User: The target is the DUF721 domain-containing protein from Orientia: MQLISKTTFQIIRNILSSKYGKEYADIVLYWDKIVGPKLQGQSYPYKVIYPKNSNNCTLYVNVYDSVTNLELNFQREIITEKIAIYLGYKSIKKVVINLKPTLNNKN

The starting minibinder is: DIEPYGASDIHSPSDVKAFIRVLIKHNEAEIAASGASKSTKKKMRKDMRRILGLVEVVLMQMVADNQ

A model of the two together, with the target as the first chain:
Amino acid sequence: MQLISKTTFQIIRNILSSKYGKEYADIVLYWDKIVGPKLQGQSYPYKVIYPKNSNNCTLYVNVYDSVTNLELNFQREIITEKIAIYLGYKSIKKVVINLKPTLNNKN
Amino acid sequence: DIEPYGASDIHSPSDVKAFIRVLIKHNEAEIAASGASKSTKKKMRKDMRRILGLVEVVLMQMVADNQ
């Protein structure tokens, strides 16, 4: 991967893993690849929830606008498949997309 | 020096900005030293800024959630 140095990759991975788990860290680091170039910069992964008594890990994603909200909602299953490709195993079963107007905040 | 940074060093938006600034400086130096062509270095800088911009957003949200 030519996006950042291996040292930088490992430091970010360690910081995110220590707070939010290994799967979340990798999802963040691969996020641009997961959503593809058309939607880059329009969303970010917010958290992963690991239910204690099931393997239904859920990814929560924030988006900045309603068009991206609609587009990503249609792609939820594709997103889980892309995550499995980059992580090397199926880790996320459900994706929840939340609209957050951070970029255009008038309030 | 990016090696001392851990999760315990990032508590505020200014900590996030300082951390990202250090990572950018480190990666700029590695790109400059790489021996790659001018056009390849331009692409490497663009890609580096895109991913570090995403990381900055994520860390800002985490700090906000912990406040």
């Amino acid at each position: 991967m030519q996006l950042i140095s291996k040292t930088t990759f490992q430091i970010i991975r360690n910081i995110l893993s220590s707070k939010y788990g290994k799967e979340y860290a990798d999802i963040v680091l691969y996020w641009d690849k997961i959503v593809g170039p058309k939607l880059q910069g329009q969303s970010y992964p917010y958290k992963v929830i690991y239910p204690k008594n099931s393997n239904n890990c859920t990814l929560y994603v924030n988006v900045y606008d309603s068009v991206t909200n609609l587009e990503l909602n249609f792609q939820r299953e594709i997103i889980t498949e892309k995550i499995a490709i980059y992580l090397g195993y199926k880790s996320i079963k459900k994706v929840v997309i939340n609209l957050k107007p951070t970029l255009n905040n008038k309030n | 020096d990016i090696e001392p940074y851990g999760a315990s060093d990032i508590h505020s938006p200014s900590d996030v900005k300082a951390f990202i600034r250090v990572l950018i400086k480190h990666n700029e130096a590695e790109i400059a030293a790489s021996g790659a062509s001018k056009s390849t270095k331009k692409k490497m800088r663009k890609d580096m800024r895109r991913i570090l911009g995403l990381v900055e957003v994520v860390l800002m949200q985490m700090v906000a959630d912990n406040q």

Model: All structures and binding outcomes here are predictions, with no measurements behind them.

User: With the starting design as the template, does p.Ile2Val + p.Asn27Leu make the binder stick better?

Model: No, predicted binding is far worse. In the template, binder Ile2 rests against target Thr7 and Ile11, while Asn27 hydrogen-bonds to the target's Thr8 and Ser5 backbone. The variant cannot be placed reliably, so its contacts are unknown.

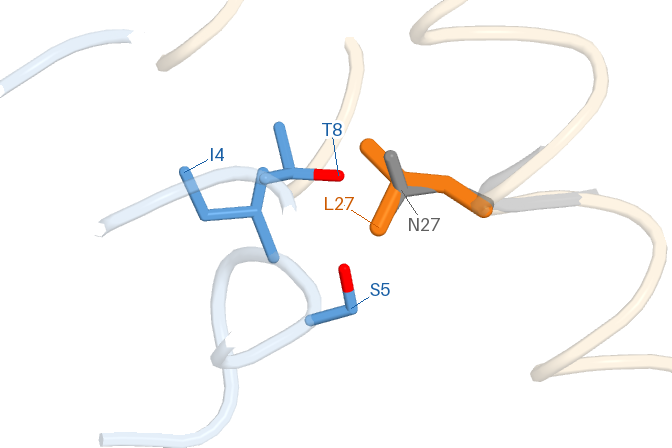
p.Asn27Leu is overlaid on the template's pose, with the old side chain gray, the new one orange, and target Ile4, Ser5 and Thr8 blue. Dashes in these pictures mark polar contacts in a single prediction; a bond that most other predictions lack is treated as absent in the text.

User: Would a p.Asn27Gly + p.Ile51His variant lose grip?

Model: Yes, its predicted grip loosens. Gly27, in the binder's first helix, gives up the asparagine's hydrogen bonds. His51, in the second, keeps target Ile4 but loses Leu3. Either substitution could be responsible.

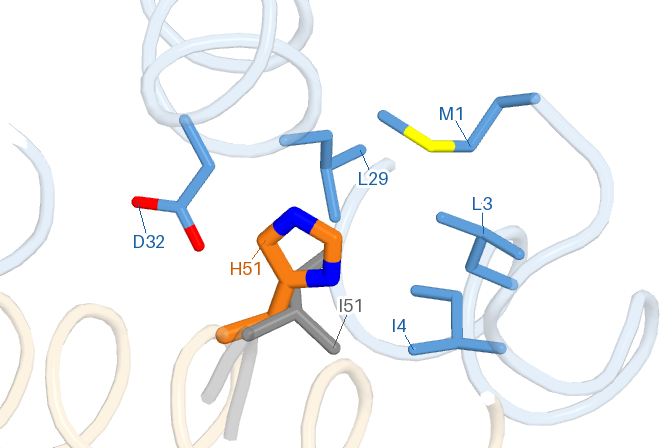
p.Ile51His is shown with target Leu3, Ile4, Leu29 and Asp32.

User: Is p.Ile10Tyr + p.Asp65Gln expected to enhance or reduce affinity?

Model: It is expected to reduce it. Binder loop position 10 trades a faint contact with target Ile15 for packing against Lys19, and position 65 stops grazing target Tyr46. The pose also shifts, obscuring the cause.

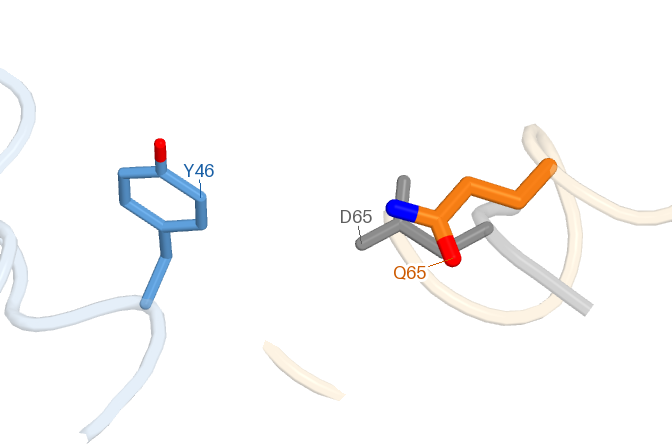
p.Asp65Gln is shown near target Tyr46.

User: Would p.Pro4Lys + p.Val57Pro bind any differently from the template?

Model: Yes, more weakly in the prediction. Binder position 4 has no stable contact either way, and Pro57 still meets target Tyr44. Proline may strain the second helix, but this round does not isolate it.

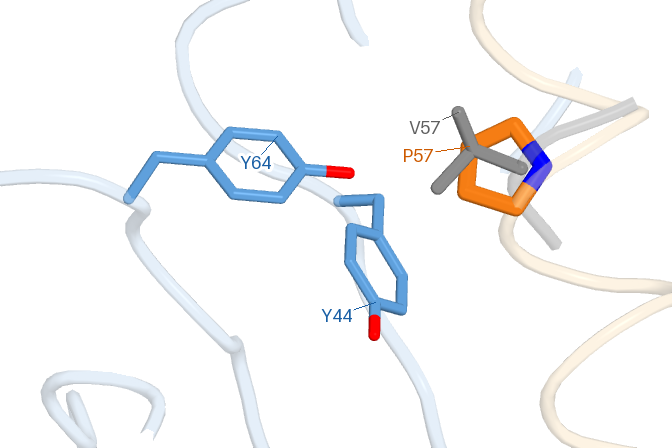
p.Val57Pro is shown with target Tyr44 and Tyr64.

User: Does p.Val57Ala alone make it stick better?

Model: No, modelled binding worsens. Alanine lies against target Tyr44 just as valine does, so the contacts leave the loss unexplained.

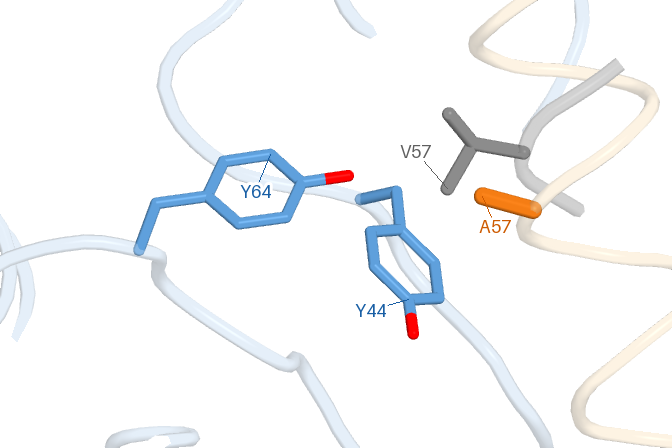
p.Val57Ala appears beside target Tyr44 and Tyr64.

User: Would p.Arg50Gln + p.Val57Pro loosen the grip?

Model: Yes, the predicted grip loosens greatly. Binder Arg50 forms a salt bridge with target Asp32 and a hydrogen bond to Gln40, whereas neutral glutamine only rests against Gln40. Binder Pro57 leaves target Tyr44 and just grazes Tyr64. Lost charge pairing may compound helix strain.

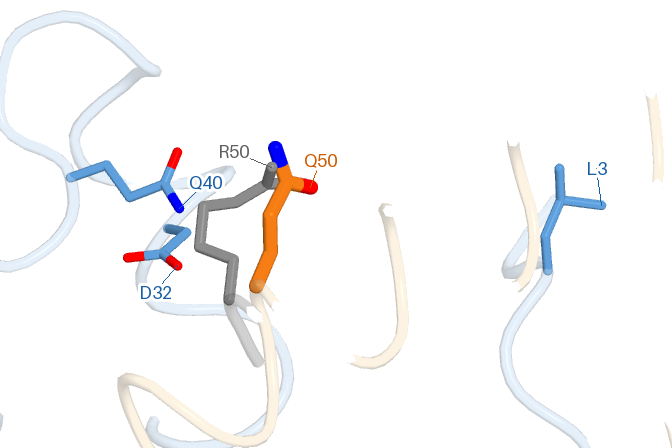
p.Arg50Gln is shown with target Leu3, Asp32 and Gln40.

User: Should p.Arg50Val + p.Val58Ile enhance or reduce affinity?

Model: A reduction is expected. Binder Val50 touches target Asp32 and Gln40 but cannot form arginine's polar bonds. Ile58 keeps valine's contacts with target Tyr24 and Val28. That points toward position 50 without proving it.

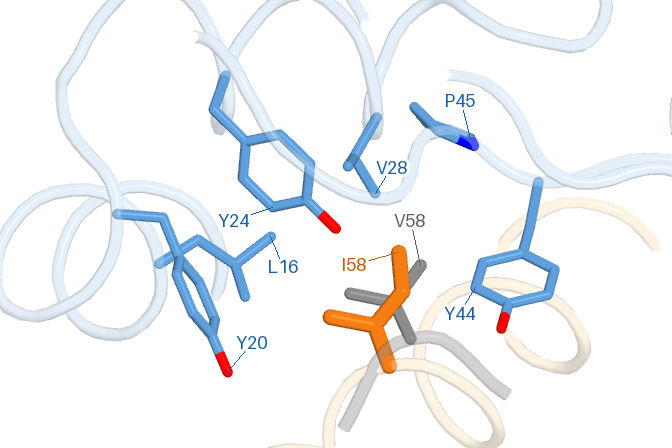
p.Val58Ile appears among target Leu16, Tyr24, Val28 and Tyr44.

User: Would p.Phe19Tyr change binding?

Model: Yes, it is predicted to weaken it. Phe19, in the binder's first helix, covers target Ile11 and Ile15, while tyrosine retains only Ile15. The added hydroxyl may suit this greasy patch poorly.

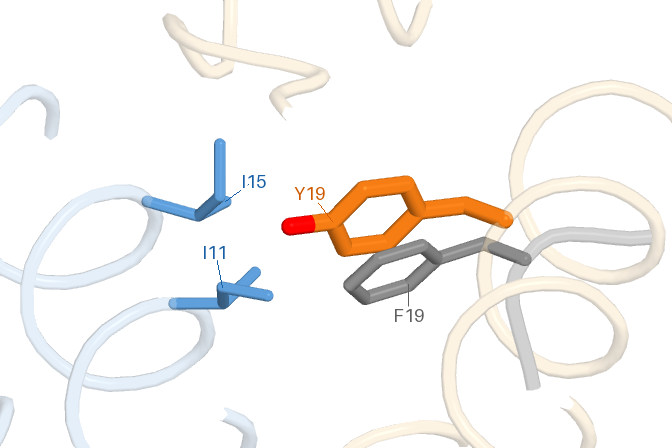
p.Phe19Tyr is shown with target Ile11 and Ile15.

User: Does p.Tyr5Phe help the binder stick?

Model: No, predicted binding stays roughly where it was. Either ring in this binder loop only brushes target Ile11 and Ile15, so the hydroxyl seems to matter little. The template keeps Tyr5.

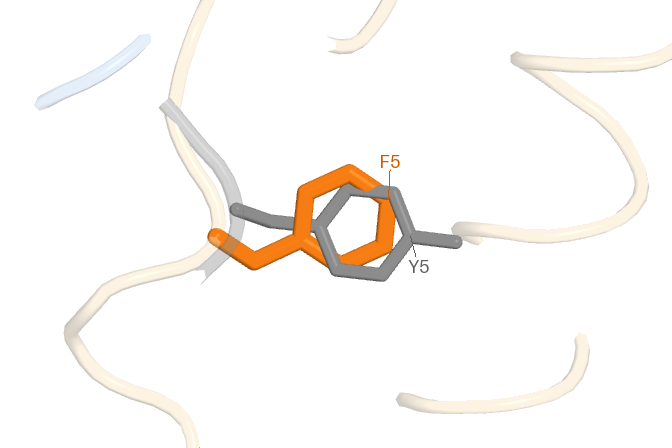
p.Tyr5Phe is shown with no target residue close enough to draw.

User: Would a p.Asn27Gln + p.Gln61Asp variant lose grip?

Model: Yes, its modelled grip loosens. Binder Gln27 still hydrogen-bonds to target Ser5 and Thr8, and Asp61 keeps the bond to target Tyr44 while adding a salt bridge to Lys100. However, binder Ile2, His26 and Leu52 lose contacts with target Thr7, Ser5 and Ile4, respectively, which may outweigh that gain.

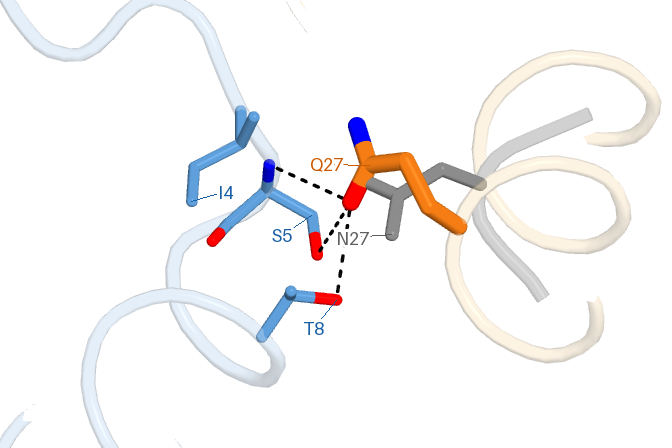
p.Asn27Gln appears beside target Ile4, Ser5 and Thr8.

User: Is p.Ile2Ser likely to enhance or reduce affinity?

Model: It is expected to reduce it. Small, polar serine loses isoleucine's hold on target Thr7 and Ile11, suggesting that this binder loop benefits from a hydrophobic anchor.

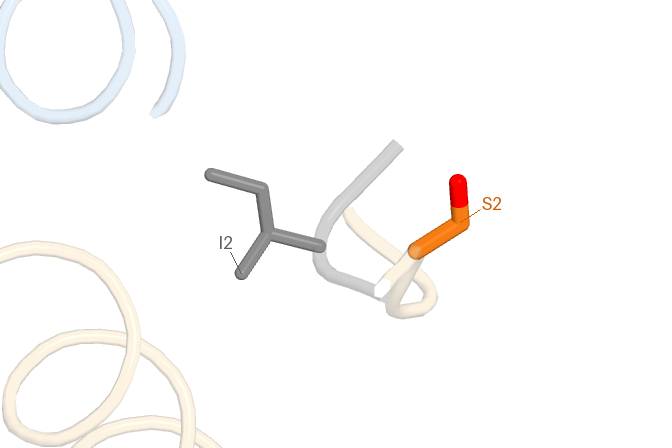
p.Ile2Ser is shown with the old binder overlaid on the new pose and no target residue within drawing range.

User: Would p.Val57Gly bind any differently?

Model: No, essentially no differently in the prediction. A backbone hydrogen bond to target Tyr44 replaces valine's packing, and binder Val58 and Met62 gain target Leu16 and Ile15, respectively. These gains, absent with alanine, may offset the missing side chain. The template is unchanged.

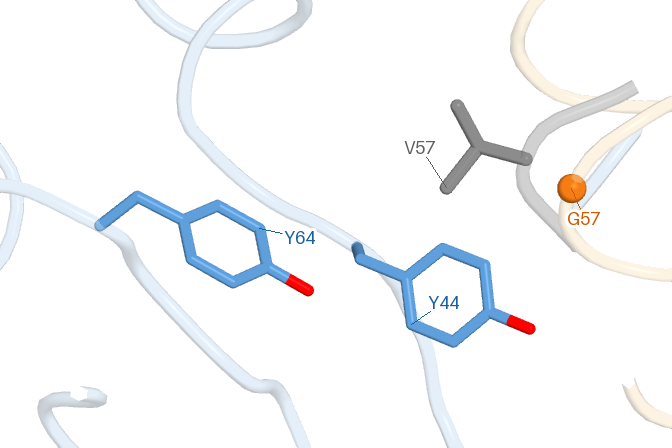
p.Val57Gly is shown with target Tyr44 and Tyr64.

User: Does p.Met62Val make it stick better?

Model: No, predicted binding is far worse. Valine still touches target Tyr20, but the pose shifts, and binder Ile2 and Phe19 lose target Thr7 and Ile11, respectively. A short, branched side chain may seat the second helix less well than long, flexible methionine.

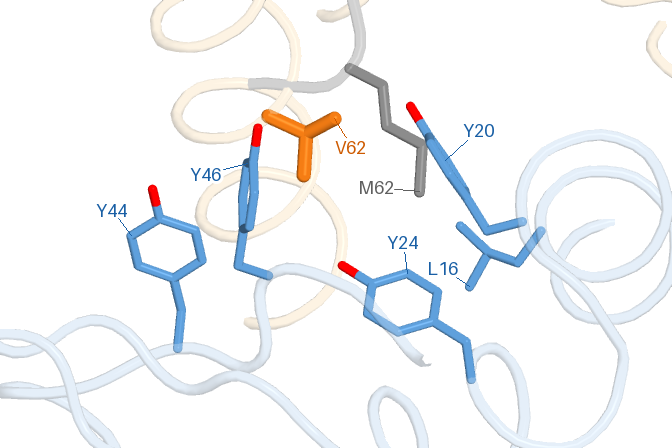
p.Met62Val appears among target Leu16, Tyr20, Tyr24 and Tyr46.

User: Would p.Ile51Tyr cost the binder grip?

Model: No, its predicted grip tightens. Tyrosine preserves isoleucine's packing against target Leu3 and Ile4, reaches Leu29 and hydrogen-bonds to that residue's backbone. The site seems to suit a large ring with a polar tip. This variant becomes the template.

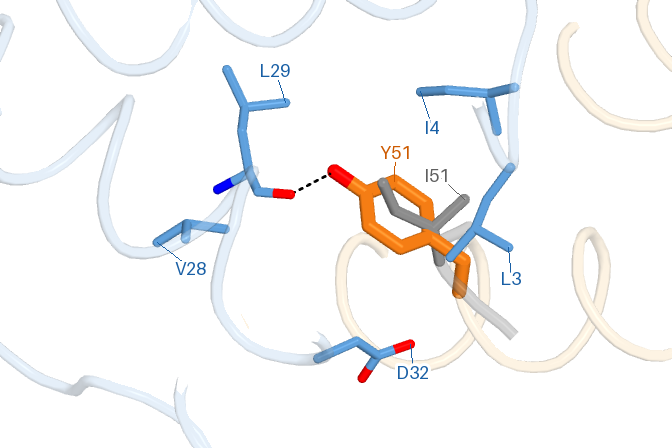
p.Ile51Tyr is shown with target Leu3, Ile4 and Leu29.

User: Is p.Val57Ala + p.Leu59Phe expected to enhance or reduce affinity?

Model: It is expected to enhance it. Binder Leu59 only skims target Ile15 and Leu16, whereas phenylalanine settles against both and Ile12. Ala57 still meets target Tyr44. Since alanine alone hurts the earlier template, the larger hydrophobic ring probably supplies the gain, though it is untested alone. Both substitutions enter the template.

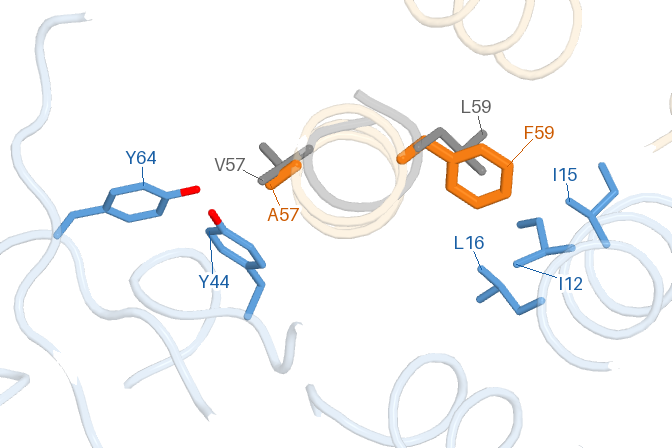
p.Val57Ala + p.Leu59Phe appears with target Ile12, Ile15, Leu16 and Tyr44.

User: Would p.Lys25Ala bind differently from this template?

Model: No, predicted binding is essentially the same. Neither residue at this first-helix position engages the target steadily, and the template keeps Lys25.

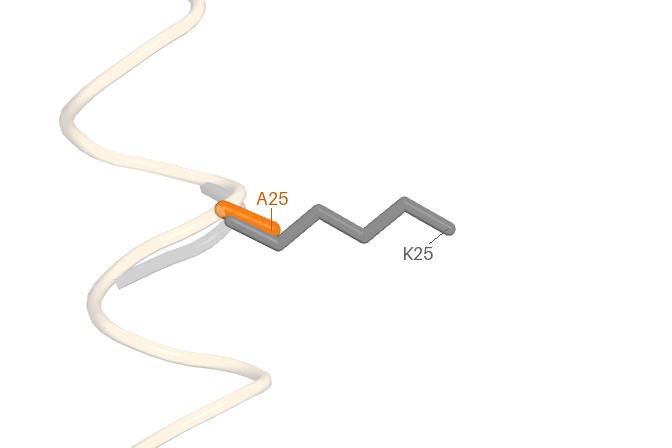
p.Lys25Ala is shown with no target residue near enough to draw.

User: Does p.Leu54Trp + p.Phe59Ile make it stick better?

Model: No, computed binding worsens. Binder Trp54 keeps leucine's contacts with target Trp31 and Tyr44 and adds others, including hydrogen bonds to the Gln40 and Ser43 backbones. But binder Ile59 loses target Ile12 and Ile15, and Tyr51 stops packing against target Leu29. Those losses may dominate, though the substitutions' effects cannot be separated.

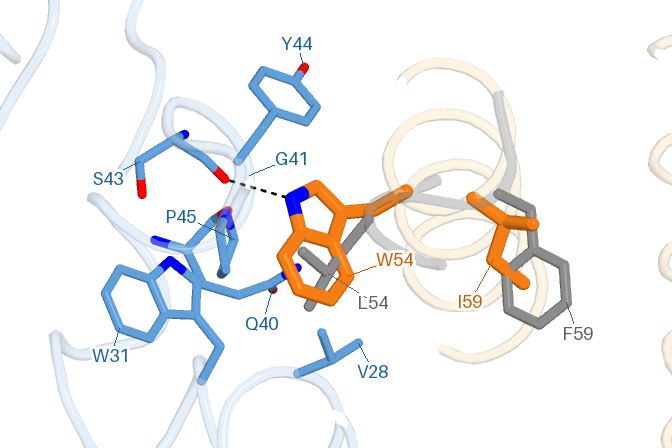
p.Leu54Trp + p.Phe59Ile is shown with target Trp31, Gln40, Ser43 and Tyr44.

User: Would a p.Arg45Lys + p.Leu54Gly variant lose grip?

Model: No, its predicted grip stays about the same. Binder position 45 has no lasting contact either way. Gly54 gives up target Trp31 and Tyr44 and merely brushes Gln40, but a new hydrogen bond from the binder's Tyr51 backbone to target Gln40 may compensate. The template stands.

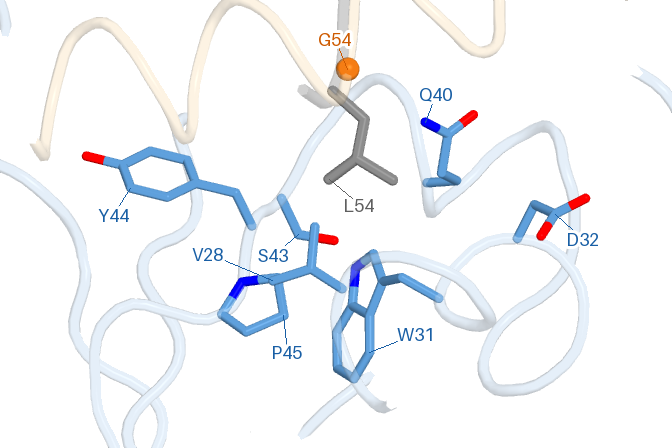
p.Leu54Gly appears near target Trp31, Gln40 and Tyr44.

User: Which design is best overall?

Model: The one carrying p.Ile51Tyr + p.Val57Ala + p.Leu59Phe, which has a confidently modelled interface and is predicted to bind far better than the start: DIEPYGASDIHSPSDVKAFIRVLIKHNEAEIAASGASKSTKKKMRKDMRRYLGLVEAVFMQMVADNQ

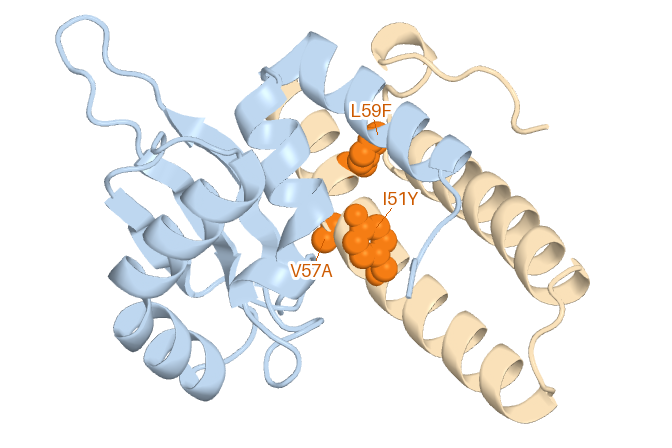
The whole complex shows the target in pale blue and the binder in pale orange, with p.Ile51Tyr + p.Val57Ala + p.Leu59Phe as orange spheres.

User: What does this target want from a binder?

Model: The predictions favor aromatic side chains on the binder's second helix: Tyr51, spanning target Leu3, Ile4 and Leu29, and probably Phe59, covering target Ile12, Ile15 and Leu16. They also favor keeping hydrophobic Ile2 and Phe19 around target Ile11, and flexible Met62 against target Tyr20.

Among polar contacts, they support binder Asn27 at target Ser5 and Thr8, and Arg50 at target Gln40, though that evidence comes from paired substitutions. The arginine's salt bridge to target Asp32 is absent from the final model. Binder positions 5, 25 and 45 tolerate the changes tried, and 54 and 57 can each accept glycine.

The predictions argue against serine at binder position 2, tyrosine at 19, valine at 62 and probably proline within the second helix. Added salt bridges or hydrogen bonds do not ensure better predicted binding when existing packing is lost alongside them.